Biochemist: The target is a Nif11 domain-containing protein from Clostridium: MSTELSTIEKEIKTKELFLNIFQEKGVSIEELKEAICQSYIDEGFDCKTFDDIPIEEMQTAILDCYEAGGLSFKNMDEVFAHDFDEED

The starting nanobody, numbered sequentially along its chain, is: EVQLVESGGGVVQPGGSLRLSCAASGFTVEDYTMSWVRQAPGKGPEWVSSISSKLGVKLYADSVKGRFTISRDNSKNTLYLQMNSLRPEDTALYYCARDRPLPRSSEYEVSSQGTLVTVSS

In silico complex, binder last:
């Protein structure tokens, strides 16, 4: 049985991790998505909804945030492999 | 050495305004998510507002939304909280904190000592 994530599962987890960077108690997911999208608009991106944000931008932000927390990953596959290390 | 030093607290009447400042040293404010937290007498800490690393995504607790504005001045390495339309229930010790990006934890990495804000007639 494979433990590898499908492409769709990787995209879902990437979006979840990206949102987790900004998530706080008392802020709805929709408010969070709107705030993130507005910040991208302010930087000059053509962003009308959260899903307009390129997945590569989310990946970069995630890797940078792990780095700030002391964990250096080369790419998202290493992040996903880290999450699976919970298996004995 | 990483430090956060806040200022700007005081006594104000209901409906008044205050601006809190939080000067950071030992790190670049722009590279981290920064938060304002308050603690009212006899209560636990309450998250107030955050500004994210780099892009500056701004978030607010429902209790302060529309009245408080978080900002930063990267040239001064300083975080701000503009508090308008203050109410007695805003009375608390306010401190700033550097949040840990990933993996997220329940505790902030570094916090200032806090500045008292008192809103009373």
């Amino acid at each position: 049985m494979s433990t590898e994530l499908s492409t769709i599962e990787k995209e879902i987890k990437t979006k979840e991790l990206f949102l987790n960077i900004f998530q706080e108690k008392g802020v709805s997911i929709e408010e969070l998505k709107e705030a993130i999208c507005q910040s991208y608009i302010d930087e000059g991106f053509d962003c009308k909804t959260f899903d307009d944000i390129p997945i590569e931008e989310m990946q970069t932000a995630i890797l940078d945030c792990y780095e700030a927390g002391g964990l250096s990953f080369k790419n998202m596959d290493e992040v996903f492999a880290h999450d699976f290390d919970e298996e004995d | 050495e990483v430090q956060l030093v806040e200022s700007g607290g005081g006594v104000v009447q209901p409906g008044g305004s205050l601006r809190l400042s939080c000067a950071a040293s030992g790190f670049t404010v722009e590279d981290y998510t920064m938060s304002w937290v308050r603690q009212a007498p006899g209560k636990g800490p309450e998250w107030v507002s955050s500004i994210s690393s780099k892009l500056g995504v701004k978030l607010y607790a429902d209790s302060v939304k529309g009245r408080f504005t978080i900002s930063r001045d990267n040239s001064k390495n300083t975080l701000y909280l503009q508090m308008n339309s203050l109410r007695p229930e805003d009375t608390a010790l306010y401190y700033c904190a550097r949040d840990r990006p990933l993996p997220r934890s329940s505790e902030y990495e570094v916090s200032s000592q806090g500045t008292l804000v008192t809103v009373s007639s």

Structural biologist: Every structure and outcome we discuss is computed, not measured.

Biochemist: Does the binder edit Arg104→Leu improve the fit to the target?

Structural biologist: No, predicted binding is about the same. Arginine forms a salt bridge with target Glu24 and hydrogen bonds to the backbone of Asn20, Ile21 and Gln23. Leucine makes no lasting contact, so those bonds appear dispensable.

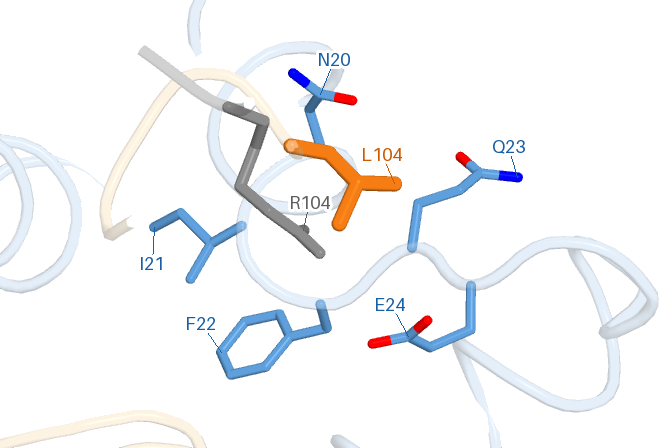
Arg104→Leu near target Asn20, Ile21, Gln23 and Glu24, with the old side chain gray, the new one orange and target residues blue. Each close-up shows one of several predicted models, with close polar atoms joined by dashes; some don't hold up in repeat predictions, and the text doesn't count them.

Biochemist: Might Leu59→Trp bind more poorly?

Structural biologist: Yes, far poorer binding is expected. Leucine rests against target Phe22 and Leu32, whereas the tryptophan candidate cannot be placed reliably. Its rings are probably too bulky for this hydrophobic patch.

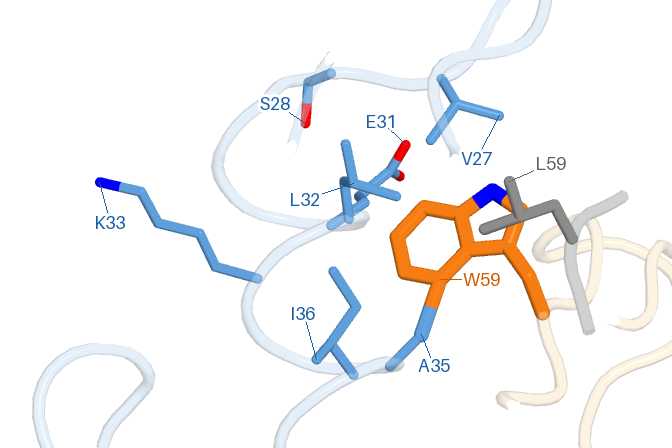
Leu59→Trp near target Val27, Glu31, Leu32 and Ala35.

Biochemist: Does Leu55→Ile bind more tightly than the incumbent?

Structural biologist: Yes, it is predicted to, and it becomes the incumbent. Isoleucine keeps leucine's contact with target Tyr40 and adds Glu43, suggesting that its branching better suits that helical surface.

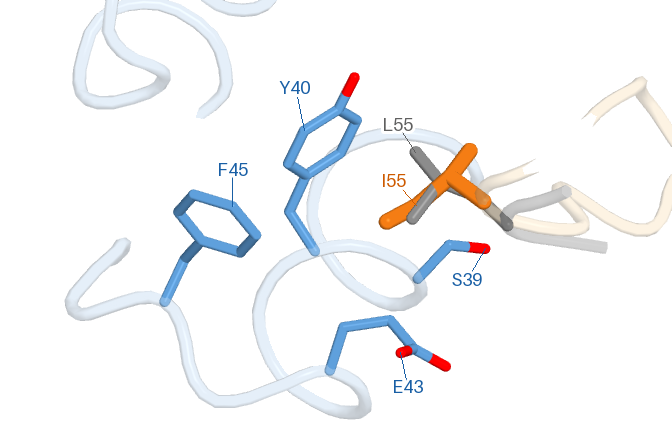
Leu55→Ile beside target Ser39, Tyr40 and Glu43.

Biochemist: Is Thr33→Leu an upgrade?

Structural biologist: No, a large predicted downgrade. Both residues only graze target Ile21, though binder Arg104 loses its hydrogen bonds to the target backbone at Asn20 and Ile21. Those seemed dispensable earlier, so the contacts leave the drop unexplained.

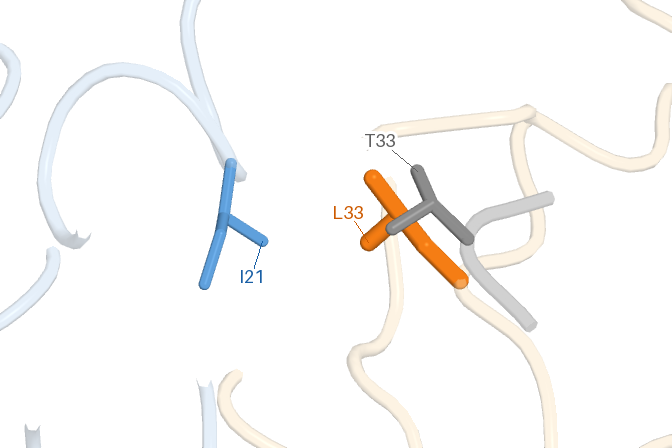
Thr33→Leu beside target Ile21.

Biochemist: Would Pro101→Trp help or hurt?

Structural biologist: Neither, really, as modelled. Proline lies against target Cys65, Ala68 and Gly69. Tryptophan hydrogen-bonds to Asn20 and touches Ile21, Cys65 and Tyr66, but binder Leu102 loses contact with target Ile21, Ile62 and Cys65. Gains and losses may cancel.

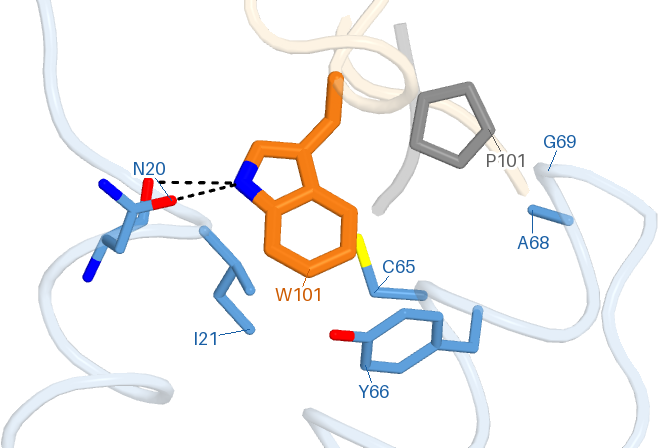
Pro101→Trp among target Asn20, Ile21, Cys65, Tyr66 and Ala68.

Biochemist: Does Ser53→Arg improve complementarity?

Structural biologist: Yes, predicted binding improves, and the edit is kept. Serine merely brushes target Cys65, while the longer, positive arginine forms a salt bridge with Asp64. That apparently outweighs binder Tyr32 and Pro103 parting from target Ala68 and Tyr66, respectively.

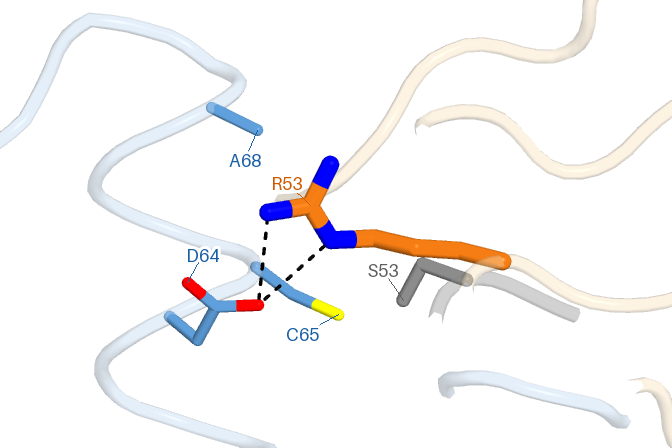
Ser53→Arg near target Asp64, Cys65 and Ala68.

Biochemist: Should we expect Val57→Trp to bind more poorly?

Structural biologist: Yes, predicted binding is much worse. Valine nestles among target Phe22, Ala35 and Ile36. With tryptophan, no dependable binding arrangement emerges, probably because this hydrophobic site lacks room.

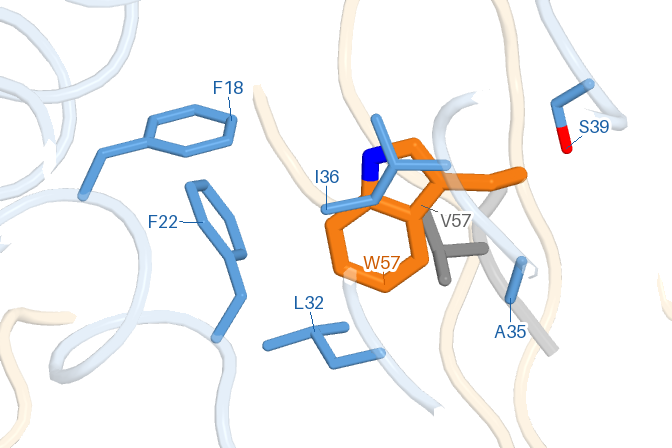
Val57→Trp among target Phe22, Ala35 and Ile36.

Biochemist: Does Ser50→Met hold the target more tightly than the incumbent?

Structural biologist: No; computed binding is weaker. Serine's hydrogen bond to target Glu24 gives way to methionine's contact with Phe22. A small hydroxyl partner for the carboxylate seems worth more here than extra hydrophobic surface.

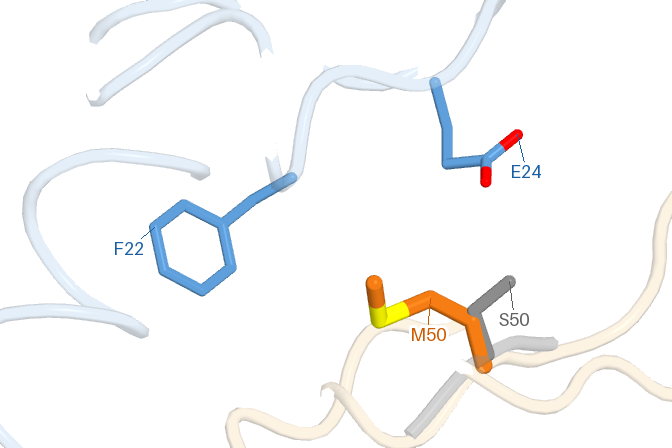
Ser50→Met beside target Phe22 and Glu24.

Biochemist: Is Arg53→Lys an upgrade?

Structural biologist: No, a steep downgrade in the prediction. Lysine keeps the charge but loses the salt bridge, scarcely reaching target Asp64 and Cys65, and binder Ile55 loses contact with target Phe22. Arginine's reach and broad guanidinium group may matter beyond charge alone.

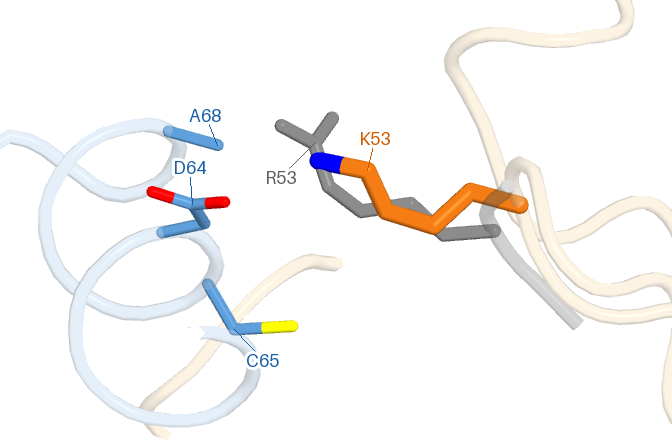
Arg53→Lys near target Asp64, Cys65 and Ala68.

Biochemist: Would Arg104→Glu help or hurt the interaction?

Structural biologist: Neither, by prediction. Glutamate gives up the bonds to target Asn20, Ile21, Gln23 and Glu24 and only skims Tyr66. Other contacts shift, with binder Ser50 and Pro103 settling against target Glu24 and Asn20, respectively. Tolerating a charge reversal suggests this position contributes little.

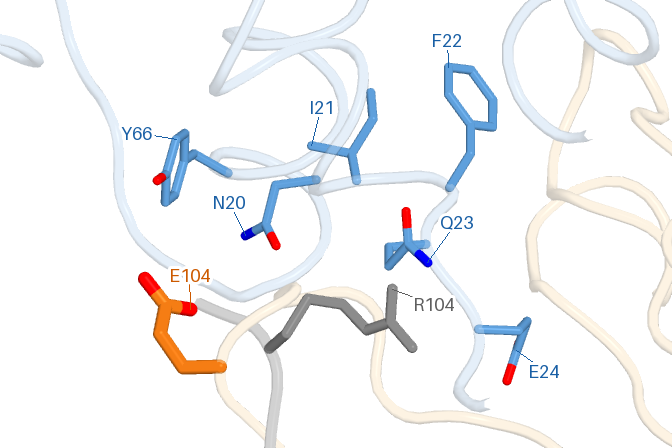
Arg104→Glu near target Asn20, Ile21, Gln23, Glu24 and Tyr66.

Biochemist: Does Ile55→Ser improve the fit at the interface?

Structural biologist: No, modelled binding worsens. Isoleucine contacts target Phe22, Ser39, Tyr40 and Glu43; serine offers just a hydrogen bond from its backbone to Ser39. That probably cannot replace the nonpolar packing.

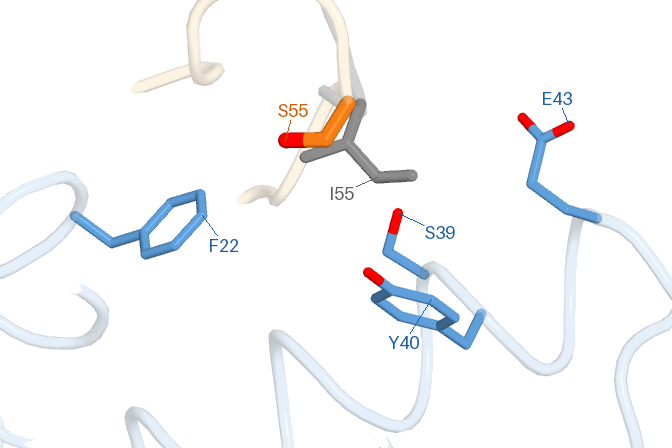
Ile55→Ser among target Phe22, Ser39, Tyr40 and Glu43.

Biochemist: Might Pro101→Ser weaken binding?

Structural biologist: No; similar binding is expected. Serine retains the contact with target Ala68 but not Gly69. Among other shifts, binder Arg53 trades its salt bridge for packing against target Asp64 and Cys65, hinting that its value goes beyond that one bond.

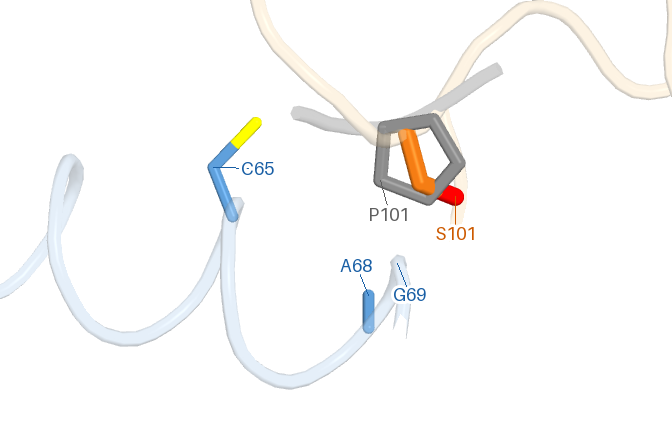
Pro101→Ser beside target Cys65, Ala68 and Gly69.

Biochemist: Does the Arg100→Ser candidate bind more tightly than the incumbent?

Structural biologist: No, predicted binding is essentially unchanged. Neither residue touches the target consistently. Changes elsewhere seem to balance, including a new backbone hydrogen bond from binder Gly56 to target Ser39 and lost bonds from binder Arg104 to target Asn20 and Ile21.

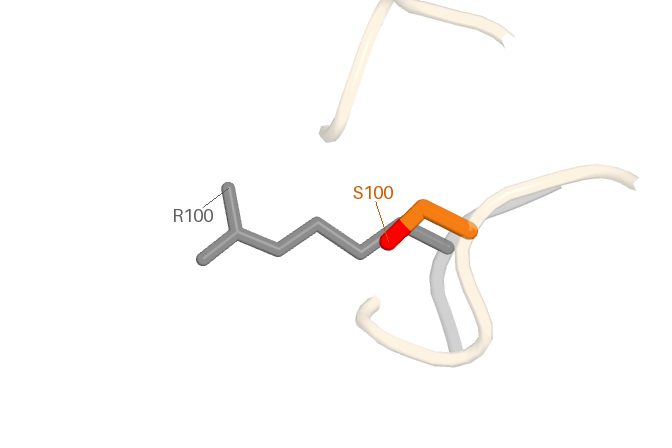
Arg100→Ser, with no target residue close enough to draw.

Biochemist: Is Leu102→Gly an upgrade?

Structural biologist: Yes, a predicted upgrade, and it joins the incumbent. Leucine touches target Ile21, Cys65 and Tyr66 and shares a backbone hydrogen bond with Cys65; glycine hardly meets Cys65 and Gly69. Binder Pro101 and Arg104 also shed contacts. However, binder Lys54 gains a salt bridge to target Asp64, binder Gly56 hydrogen-bonds to target Ser39, and binder Pro103 settles against target Cys65. A smaller, more flexible residue may let the surrounding loops seat better.

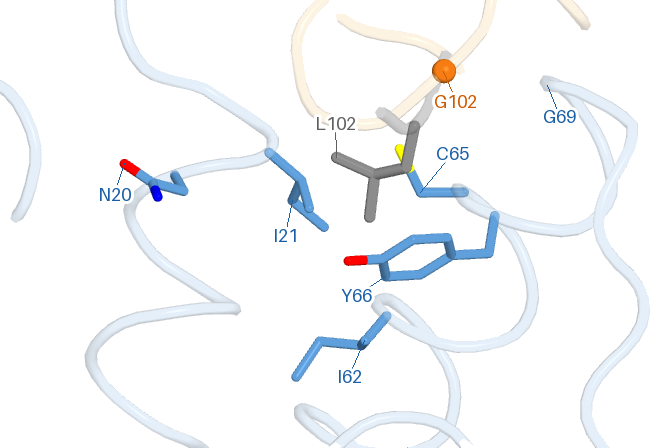
Leu102→Gly near target Ile21, Cys65, Tyr66 and Gly69.

Biochemist: Would Ser105→Arg help or hurt?

Structural biologist: Neither, in the computed result. Serine has no persistent contact, while arginine forms a salt bridge with target Glu24 and a hydrogen bond to the Gln23 backbone. These may only repay the cost of desolvating and ordering a long, charged side chain.

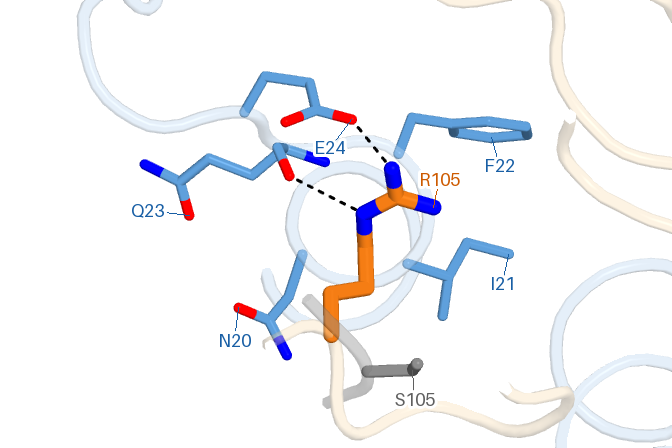
Ser105→Arg near target Gln23 and Glu24.

Biochemist: Does Thr33→Ser improve complementarity?

Structural biologist: No, expected binding stays about level. Neither residue steadily engages the target. Since serine is tolerated and leucine is not, small size or a hydroxyl may matter within the binder itself.

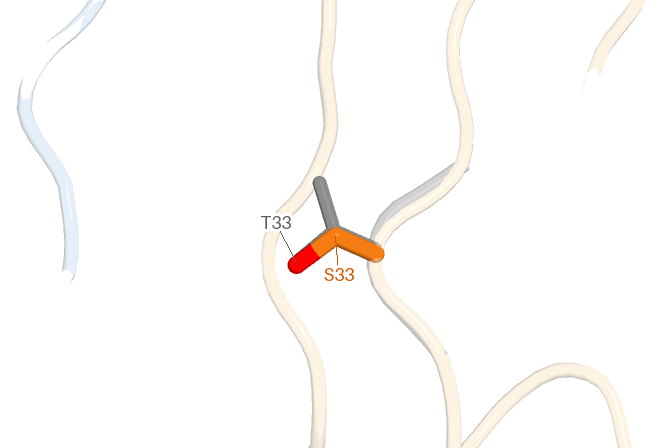
Thr33→Ser, with no target residue near enough to show.

Biochemist: Might Lys54→Arg bind more poorly?

Structural biologist: No; binding is predicted to be similar. Both form a salt bridge with target Asp64, so either positive group seems adequate here. The incumbent keeps lysine.

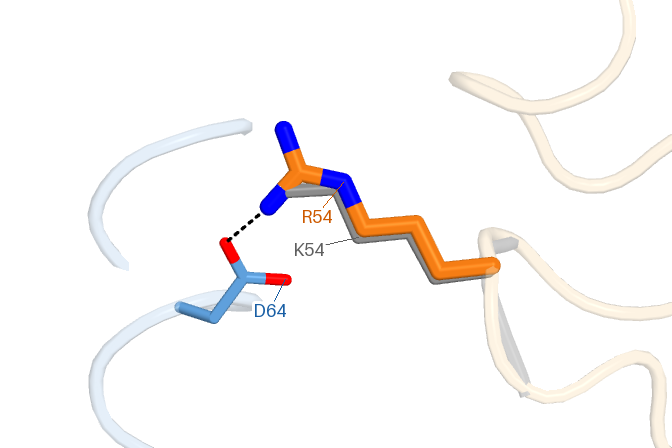
Lys54→Arg beside target Asp64.

Biochemist: Which candidate is best overall?

Structural biologist: Leu55→Ile + Ser53→Arg + Leu102→Gly, with a confidently modelled interface and far better predicted binding than the start. Its sequence is: EVQLVESGGGVVQPGGSLRLSCAASGFTVEDYTMSWVRQAPGKGPEWVSSISRKIGVKLYADSVKGRFTISRDNSKNTLYLQMNSLRPEDTALYYCARDRPGPRSSEYEVSSQGTLVTVSS

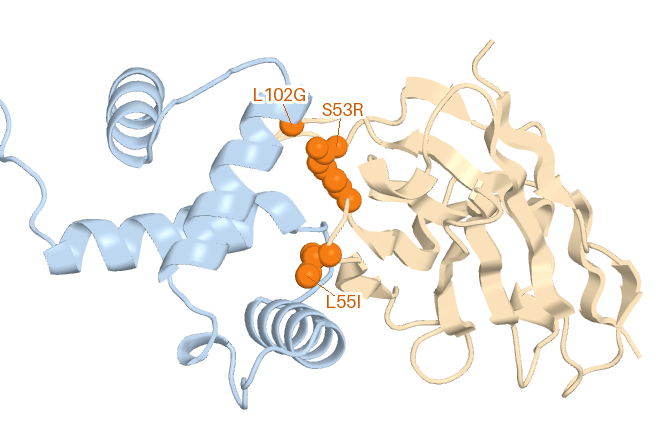
The final complex, with the target pale blue, the binder pale orange and the Leu55→Ile + Ser53→Arg + Leu102→Gly sites as orange spheres.

Biochemist: What does this target want from a binder?

Structural biologist: The predictions favor modestly sized hydrophobic side chains against target Phe22 and the helical surface from Leu32 to Glu43: binder Ile55, Val57 and Leu59. They also favor positive residues facing target Asp64, with arginine at binder position 53 and either lysine or arginine at 54.

Small residues are preferred elsewhere in the binder: serine at 50, threonine or serine at 33, and glycine at 102. The edits tried at 100, 101, 104 and 105 make little difference, even when they add contacts. The predictions argue against tryptophan at 57 or 59, leucine at 33 and lysine at 53 most strongly, and also against methionine at 50 and serine at 55.